# Nanobody substitutions at the interface with a bacterial RidA family protein

The target was a bacterial RidA family protein: MTHFERIDPEGDFPYLMGAYSHGVKVPLPGADLIFLTGQKAVDSAGHVIAPGDPEKQTEYVFENTRKLLEAAGATMEHVVKAQIYVLNMQDFPIISKVRNRYFENVRPASVMVQVGALAKPGCVVEVAVTAVVPHR

The starting nanobody, numbered sequentially along the chain, was: QVQLQESGGGLVQAGGSLRLSCAASGNTSSIYAVGWYRQAPGKEREFVAAIARDRPTKYADSVKGRFTISRDNAKNTVYLQMNSLKPEDTAVYYCASNDNDYWGQGTQVTVSS

Here is the predicted structure of the unmutated complex.
């Protein structure tokens, strides 16, 4: 018996070809806790969007994050934590500028770290968010 | 290491049918899912259909109701049955596995009007 629901959005989201979900929703007393799978700039046909371009990729990643939250019954304002993985910390000013636009009125807990590789060649940024949605 | 080989492409009249095969070899026990993609001349590659061990099959809207994906685990082969073919289905068809890390060489499908 599981104590969570898998987020399985319809529409423009990629078919996941590994043993993982787009995210999970954990119902708790008074709120739902949402963990999203890390978003990369890859479309549903496996194309890397704007390979090597941190600004365009970060925009794609945050827009996908926004859409996935909406499919799960949440919004960007419900985000409480963002984990940001980058290939090159020299991209920090550009990635940070885009992140600030999407989180302007939200200000979640955040981490940004440089990693040795991302799973998809040509991707330079990946973002995983955690959200909390109060029950009404 | 996984190798994928497509077969079954060819020339067919509009309204006709073809069945594509994606045969896997190598470390086939590592394959979780297989997807079909296609690319027409001058266009970007697009998703067609996918099948996995433990999730529902998915089809692109443009092929839903006409194409059926299936697999034969004993033969390590995934099939794409394409019915009611249209000229816009003309493309090179590719199969891919494991987050698009392994790709076949492609098989040409040509649908004459």

All structures and outcomes below came from computational prediction, and no affinity was measured.

## The CDR loops at target Tyr15 and Met17

The Y32F/S97G variant was expected to hurt binding relative to the starting design, which remained the reference. Binder Tyr32 in CDR1 had rested against target Met17, Gly18 and Ala19; phenylalanine lost Met17, and Gly97 gave up serine's faint contact with it. Binder Asp99 gained hydrogen bonds to the target backbone, but framework Tyr37 and Arg45 both let go of target Ala45.

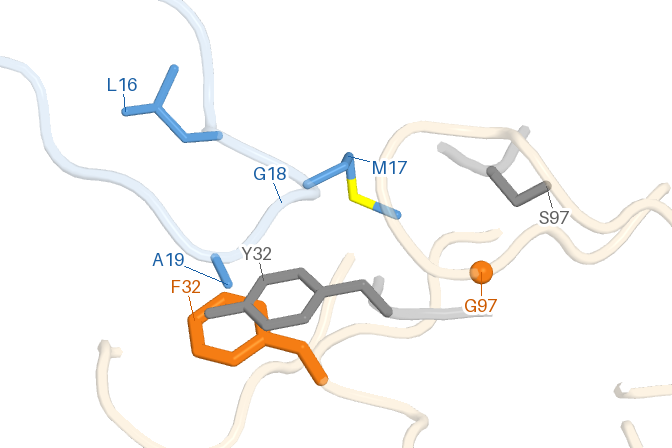
Y32F/S97G near target Leu16, Met17, Gly18 and Ala19, with old side chains gray, new ones orange and target residues blue. In every panel, a dashed line is a polar contact in that particular model; the discussion ignores those that don't recur across predictions.

V34Y/A50M was also expected to hurt. Binder Val34 had only grazed target Met17, while Ala50 in CDR2 lay against target Tyr15. The variant could not be placed reliably, so crowding by the larger side chains was only a possible explanation.

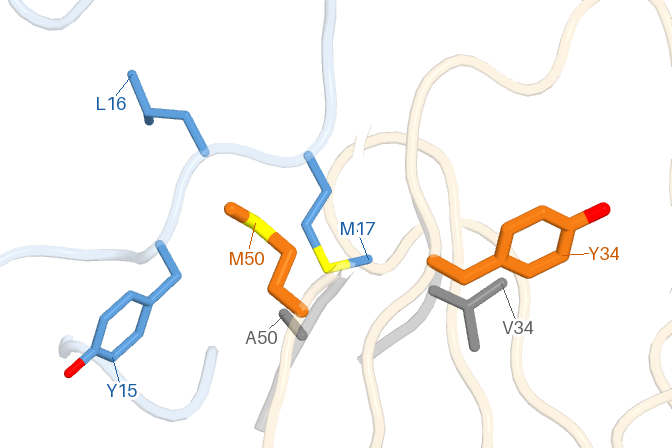
V34Y/A50M with target Tyr15, Leu16 and Met17.

For A52V/P56T, the expected harm was large. Binder Ala52 and Pro56 had both hydrogen-bonded to target Tyr15 through their backbones, and Ala52 also leaned against it. No dependable binding mode emerged. A branched side chain at 52, or loss of proline's rigidity, may have disturbed this backbone arrangement.

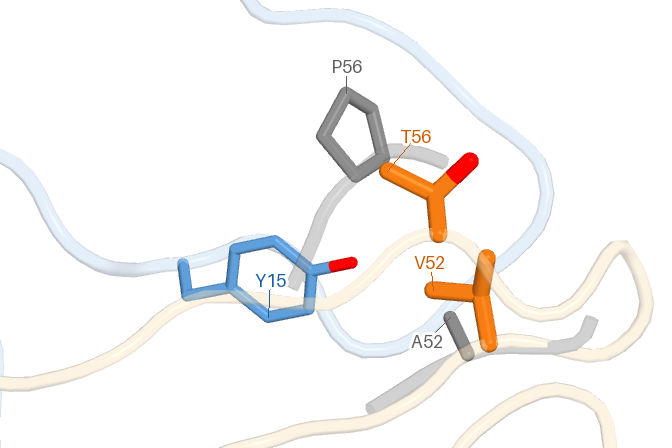
A52V/P56T beside target Tyr15.

V34I/N100H was expected to help and became the reference. Ile34 remained as marginal to target Met17 as valine had been. In CDR3, Asn100 had brushed target Met17, Gly46 and Lys120, whereas His100 settled against Gly46. A flat ring suits the exposed backbone of a glycine, making histidine the plausible contributor, although it was not tested alone.

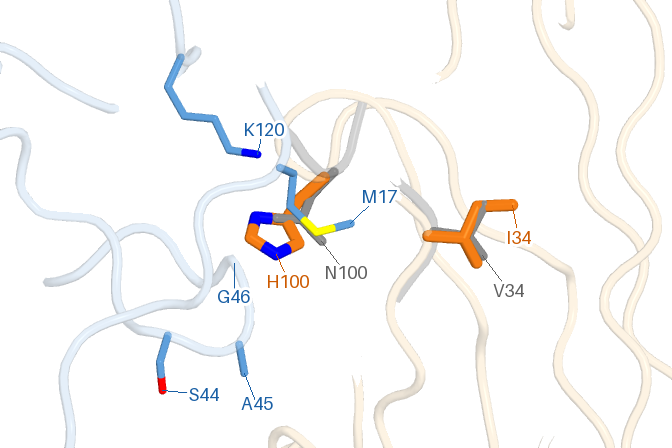
V34I/N100H with target Met17, Ser44, Ala45, Gly46 and Lys120.

P56E/D101N was expected to hurt considerably. It replaced the binder proline whose backbone bonded to target Tyr15 and neutralized an aspartate at the fringe of target Lys120. The resulting complex was uncertain, but like the earlier Pro56 variant it may have suffered from a looser CDR2.

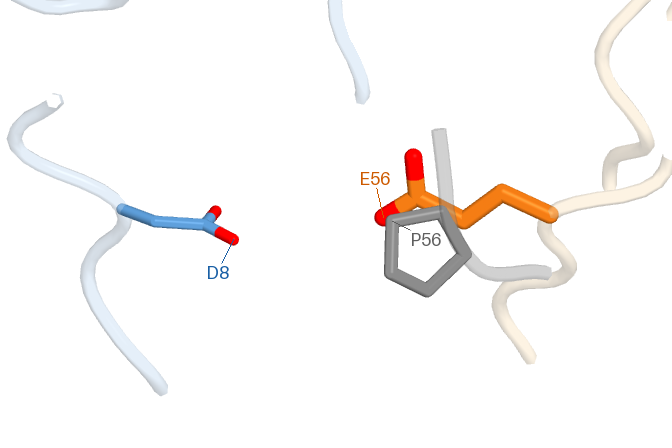
P56E laid onto the earlier design's pose, with target Asp8.

A33V/A50V/N98Y was likewise expected to hurt badly. Binder Ala33 had touched target Met17, Ala50 had touched Tyr15, and Asn98 had just reached Met17. All three grew, and no credible pose was found, suggesting limited room around these target side chains.

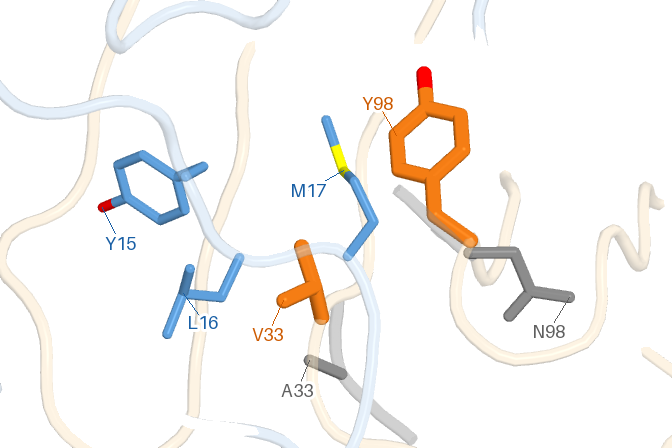
A33V/A50V/N98Y, showing the substitutions at 33 and 98 with target Tyr15, Leu16 and Met17.

With Y32F/A33I/D99Y, the prediction was again one of severe harm. Besides altering the CDR1 residues next to target Met17, it removed binder Asp99, which had nestled against and hydrogen-bonded to target Tyr20 and bonded to Lys120 through its backbone. Tyrosine could hardly mimic a short carboxylate, but the unresolved pose left the cause open.

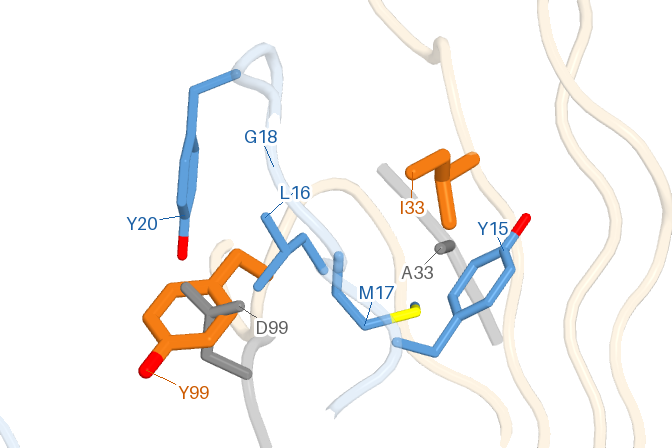
The A33I and D99Y substitutions with target Tyr15, Leu16, Met17, Gly18 and Tyr20.

A52G/D101A was expected to help, and both substitutions passed into the reference. Gly52 gave up alanine's side-chain contact with target Tyr15 but kept the backbone hydrogen bond. Ala101 made no lasting contact, and the bond from binder Asp99 to target Lys120 disappeared. Meanwhile, binder Ala33 gained Tyr15 and Tyr37 gained Met17. Removing a methyl group may have let the target loop seat more closely, though D101A could also have contributed.

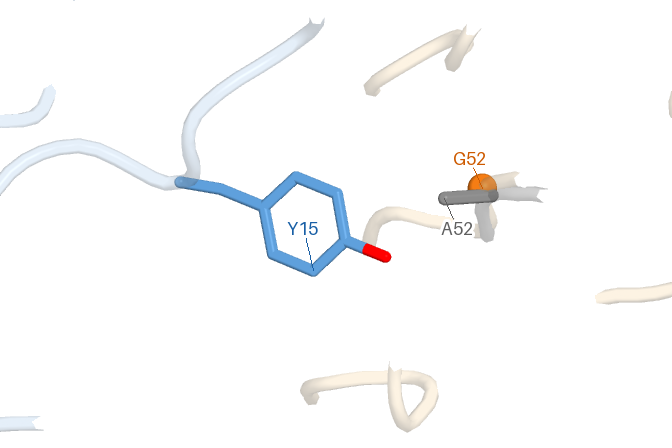
A52G beside target Tyr15.

## CDR1, its neighbors and the framework face

Y32R/A33G was expected to hurt. Arg32 retained tyrosine's contacts with target Gly18 and Ala19 but not Met17. Without the alanine methyl, Gly33 lost target Tyr15 and scarcely reached Met17, and binder Arg55 also lost its hydrogen bond to the backbone of target Tyr20. The thinner nonpolar contact around Met17 may have been the cost.

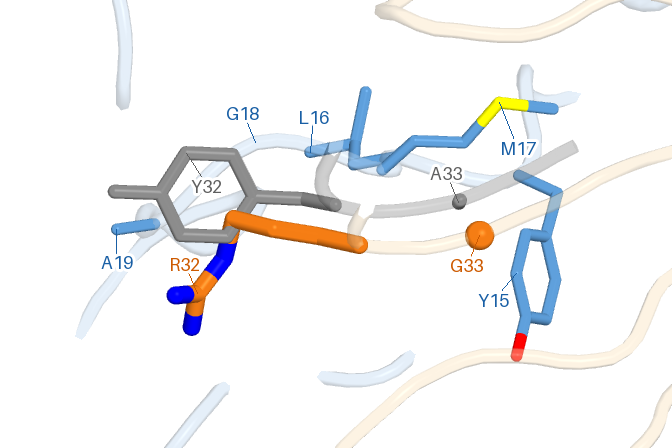
Y32R/A33G with target Tyr15, Leu16, Met17, Gly18 and Ala19.

A large setback was predicted for I34V/A96E, which was expected to hurt despite changing peripheral residues. Both positions only skimmed target Met17, before and after. The framework contacts shifted, however: binder Glu44 and Arg45 engaged target His47 and Phe47 bonded to Ala45, while Tyr37 lost Met17 and Ala45, and Ala33 lost Tyr15. A charge at 96, near a nonpolar methionine, may have prompted the rearrangement.

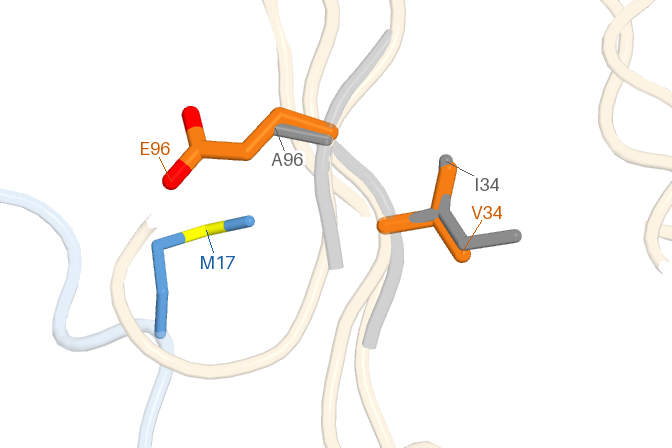
I34V/A96E with target Met17, the old binder laid onto the new pose.

I34S/K58Y/A96P was expected to hurt greatly. Binder Lys58 had lain along target Tyr15, while Ile34 and Ala96 sat at the margin of Met17. The model could not settle on a complex. Proline may have distorted the strand leading into CDR3, or tyrosine may have fitted poorly in place of the flexible lysine.

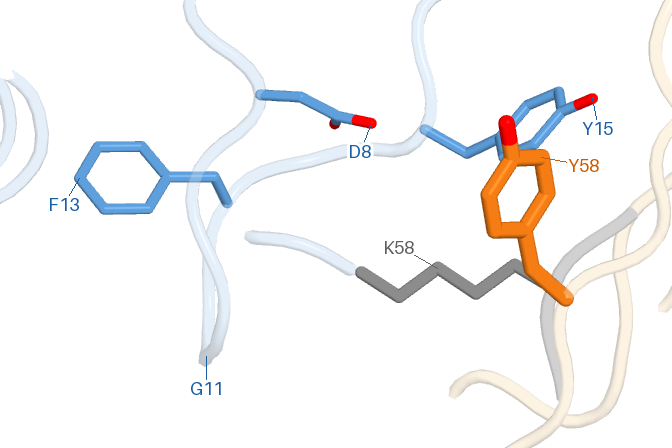
K58Y laid onto the earlier design's pose, with target Asp8, Gly11, Phe13 and Tyr15.

Y32G/R55Y, too, was expected to hurt severely. Glycine removed the binder ring covering target Met17, Gly18 and Ala19. Arg55 had rested on target Tyr15 and Leu16 and hydrogen-bonded to the backbones of Leu16, Gly18 and Tyr20. No trustworthy pose resulted, consistent with tyrosine being unable to replace a guanidinium group that reaches several carbonyls at once.

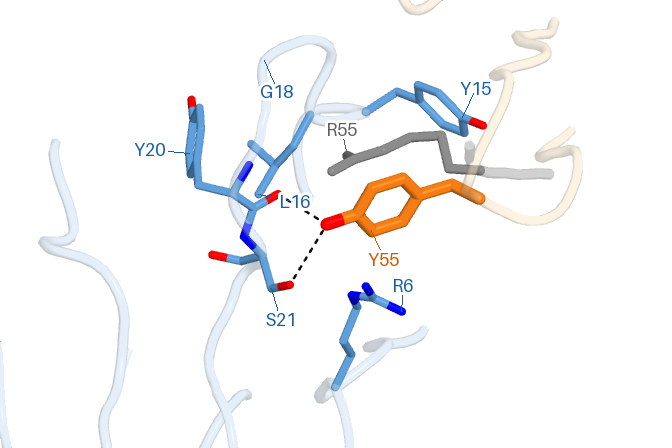
R55Y with target Arg6, Tyr15, Leu16, Gly18, Tyr20 and Ser21.

Y32R/I34T/I51V was expected to help and was adopted as the reference. Arg32 again contacted target Gly18 and Ala19 without Met17, while Thr34 and Val51 stayed peripheral to Met17 and Tyr15, respectively. Binder Arg55 lost its hydrogen bond to Gly18 but gained a backbone bond to Tyr15, and Lys58 bonded to the backbone of target Gly11. Binder Glu44 also came near the like-charged target Asp43. These mixed changes did not single out a cause, but they suggested that A33G had been the liability in Y32R/A33G.

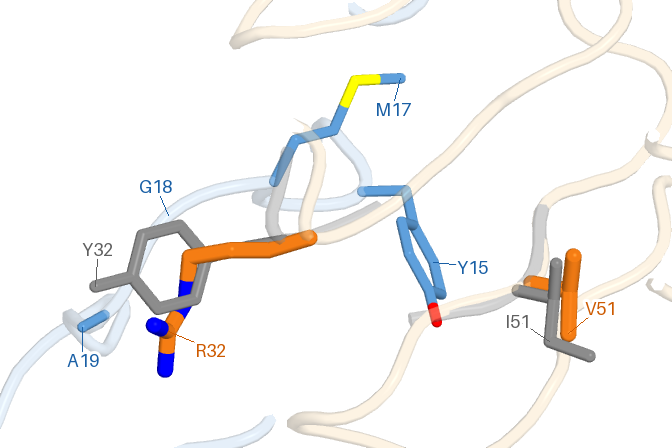
The Y32R and I51V substitutions with target Tyr15, Met17, Gly18 and Ala19.

## CDR3 at target Gly46, with CDR1 and CDR2

A33V/H100N was expected to hurt markedly. Binder Val33 preserved alanine's contacts with target Tyr15 and Met17, but Asn100 lay against Met17 instead of Gly46. Binder Tyr37 lost Met17 and Ala45 as Glu44 and Glu46 met target His47. Either extra bulk at 33 or loss of the histidine ring could have shifted the binder.

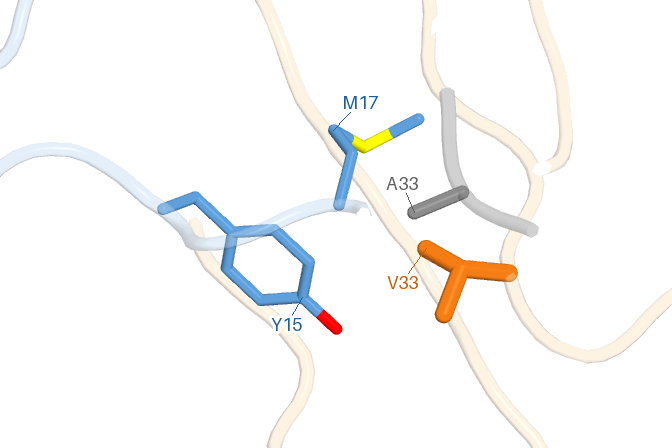
A33V with target Tyr15 and Met17.

For R32Y/H100D, substantial harm was again expected. Binder Tyr32 touched target Gly18 and Ala19 just as arginine had, whereas Asp100 lost Gly46 and found no stable partner. Binder Ala33 lost Tyr15, Tyr37 lost Met17 and Ala45, and the framework gained contacts with target His47. Because earlier references had accommodated Tyr32, H100D was the likelier cause.

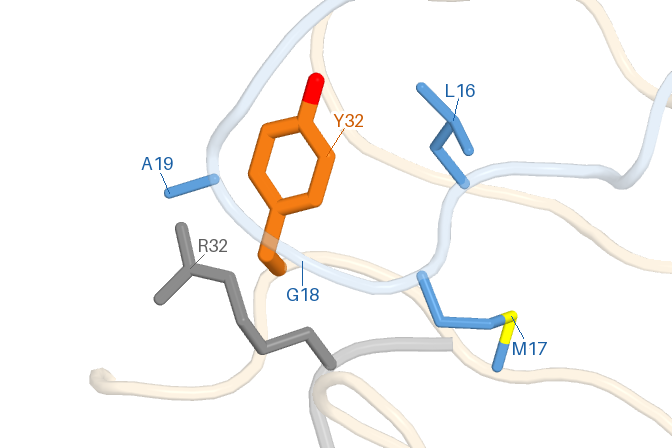
R32Y with target Leu16, Met17, Gly18 and Ala19.

A50V/R55Y/H100Q was expected to hurt heavily, and the reference stood. It enlarged the binder alanine against target Tyr15, removed the arginine bonded to Tyr15, Leu16 and Tyr20, and replaced the histidine on Gly46. Its placement was too uncertain to apportion the loss, and each position had already changed in other unfavorable variants.

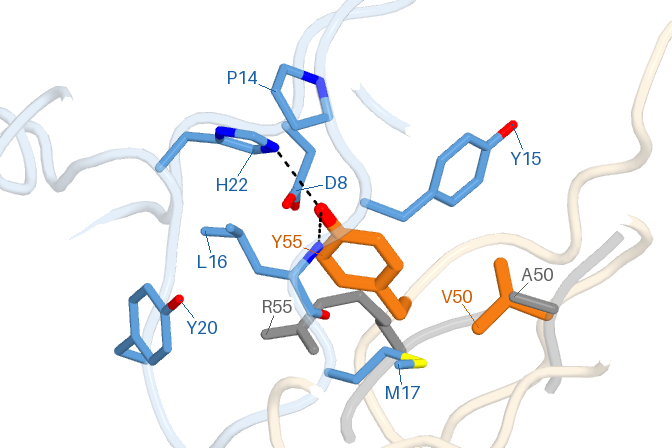
The A50V and R55Y substitutions with target Asp8, Pro14, Tyr15, Leu16, Met17, Tyr20 and His22.

## What the predictions favored

The best design carried Y32R/V34T/I51V/A52G/N100H/D101A relative to the start. It was predicted to bind far better, with a confidently modelled interface.

Its sequence was: QVQLQESGGGLVQAGGSLRLSCAASGNTSSIRATGWYRQAPGKEREFVAAVGRDRPTKYADSVKGRFTISRDNAKNTVYLQMNSLKPEDTAVYYCASNDHAYWGQGTQVTVSS

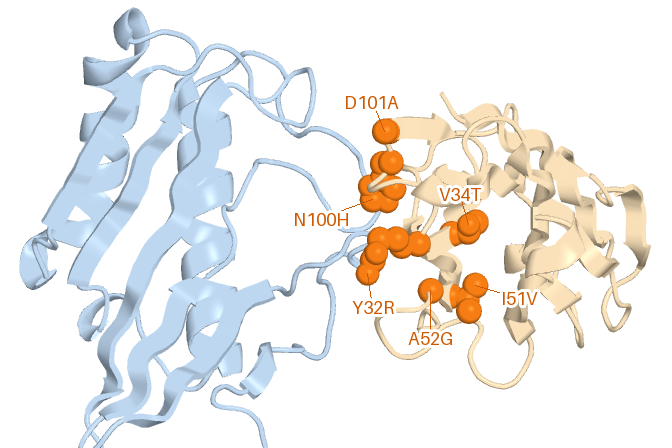
The final complex, with the target pale blue, the binder pale orange and side chains that differ from the start as orange spheres.

Around target Tyr15 and Met17, the predictions favored small binder residues: alanine at 33 and 50, and glycine at 52. Gly52 and Pro56 offered backbone hydrogen bonds to Tyr15. Long, basic Arg55 and Lys58 lay along Tyr15 while bonding to the target backbone, at Leu16 and Tyr20 for the former and Gly11 and Phe13 for the latter. Arginine or tyrosine at 32 covered Gly18 and Ala19, and the short, acidic Asp99 engaged Met17 and Tyr20.

At the neighboring target loop, the favored arrangement placed binder His100 on Gly46, bonded Arg45 to the backbone of Ala45, and let aromatic Tyr37 bridge Ala45 and Met17. Exchanging those Tyr37 contacts for more contact with target His47 repeatedly accompanied large predicted losses.

Since every substitution was tested in combination, the cautions for single positions remained inferences. The predictions argued against enlarging binder positions 33, 50 or 52, reducing 33 to glycine, placing glutamate or proline at 96, and replacing Arg55, Pro56, Lys58, Asp99 or His100 with the alternatives tried.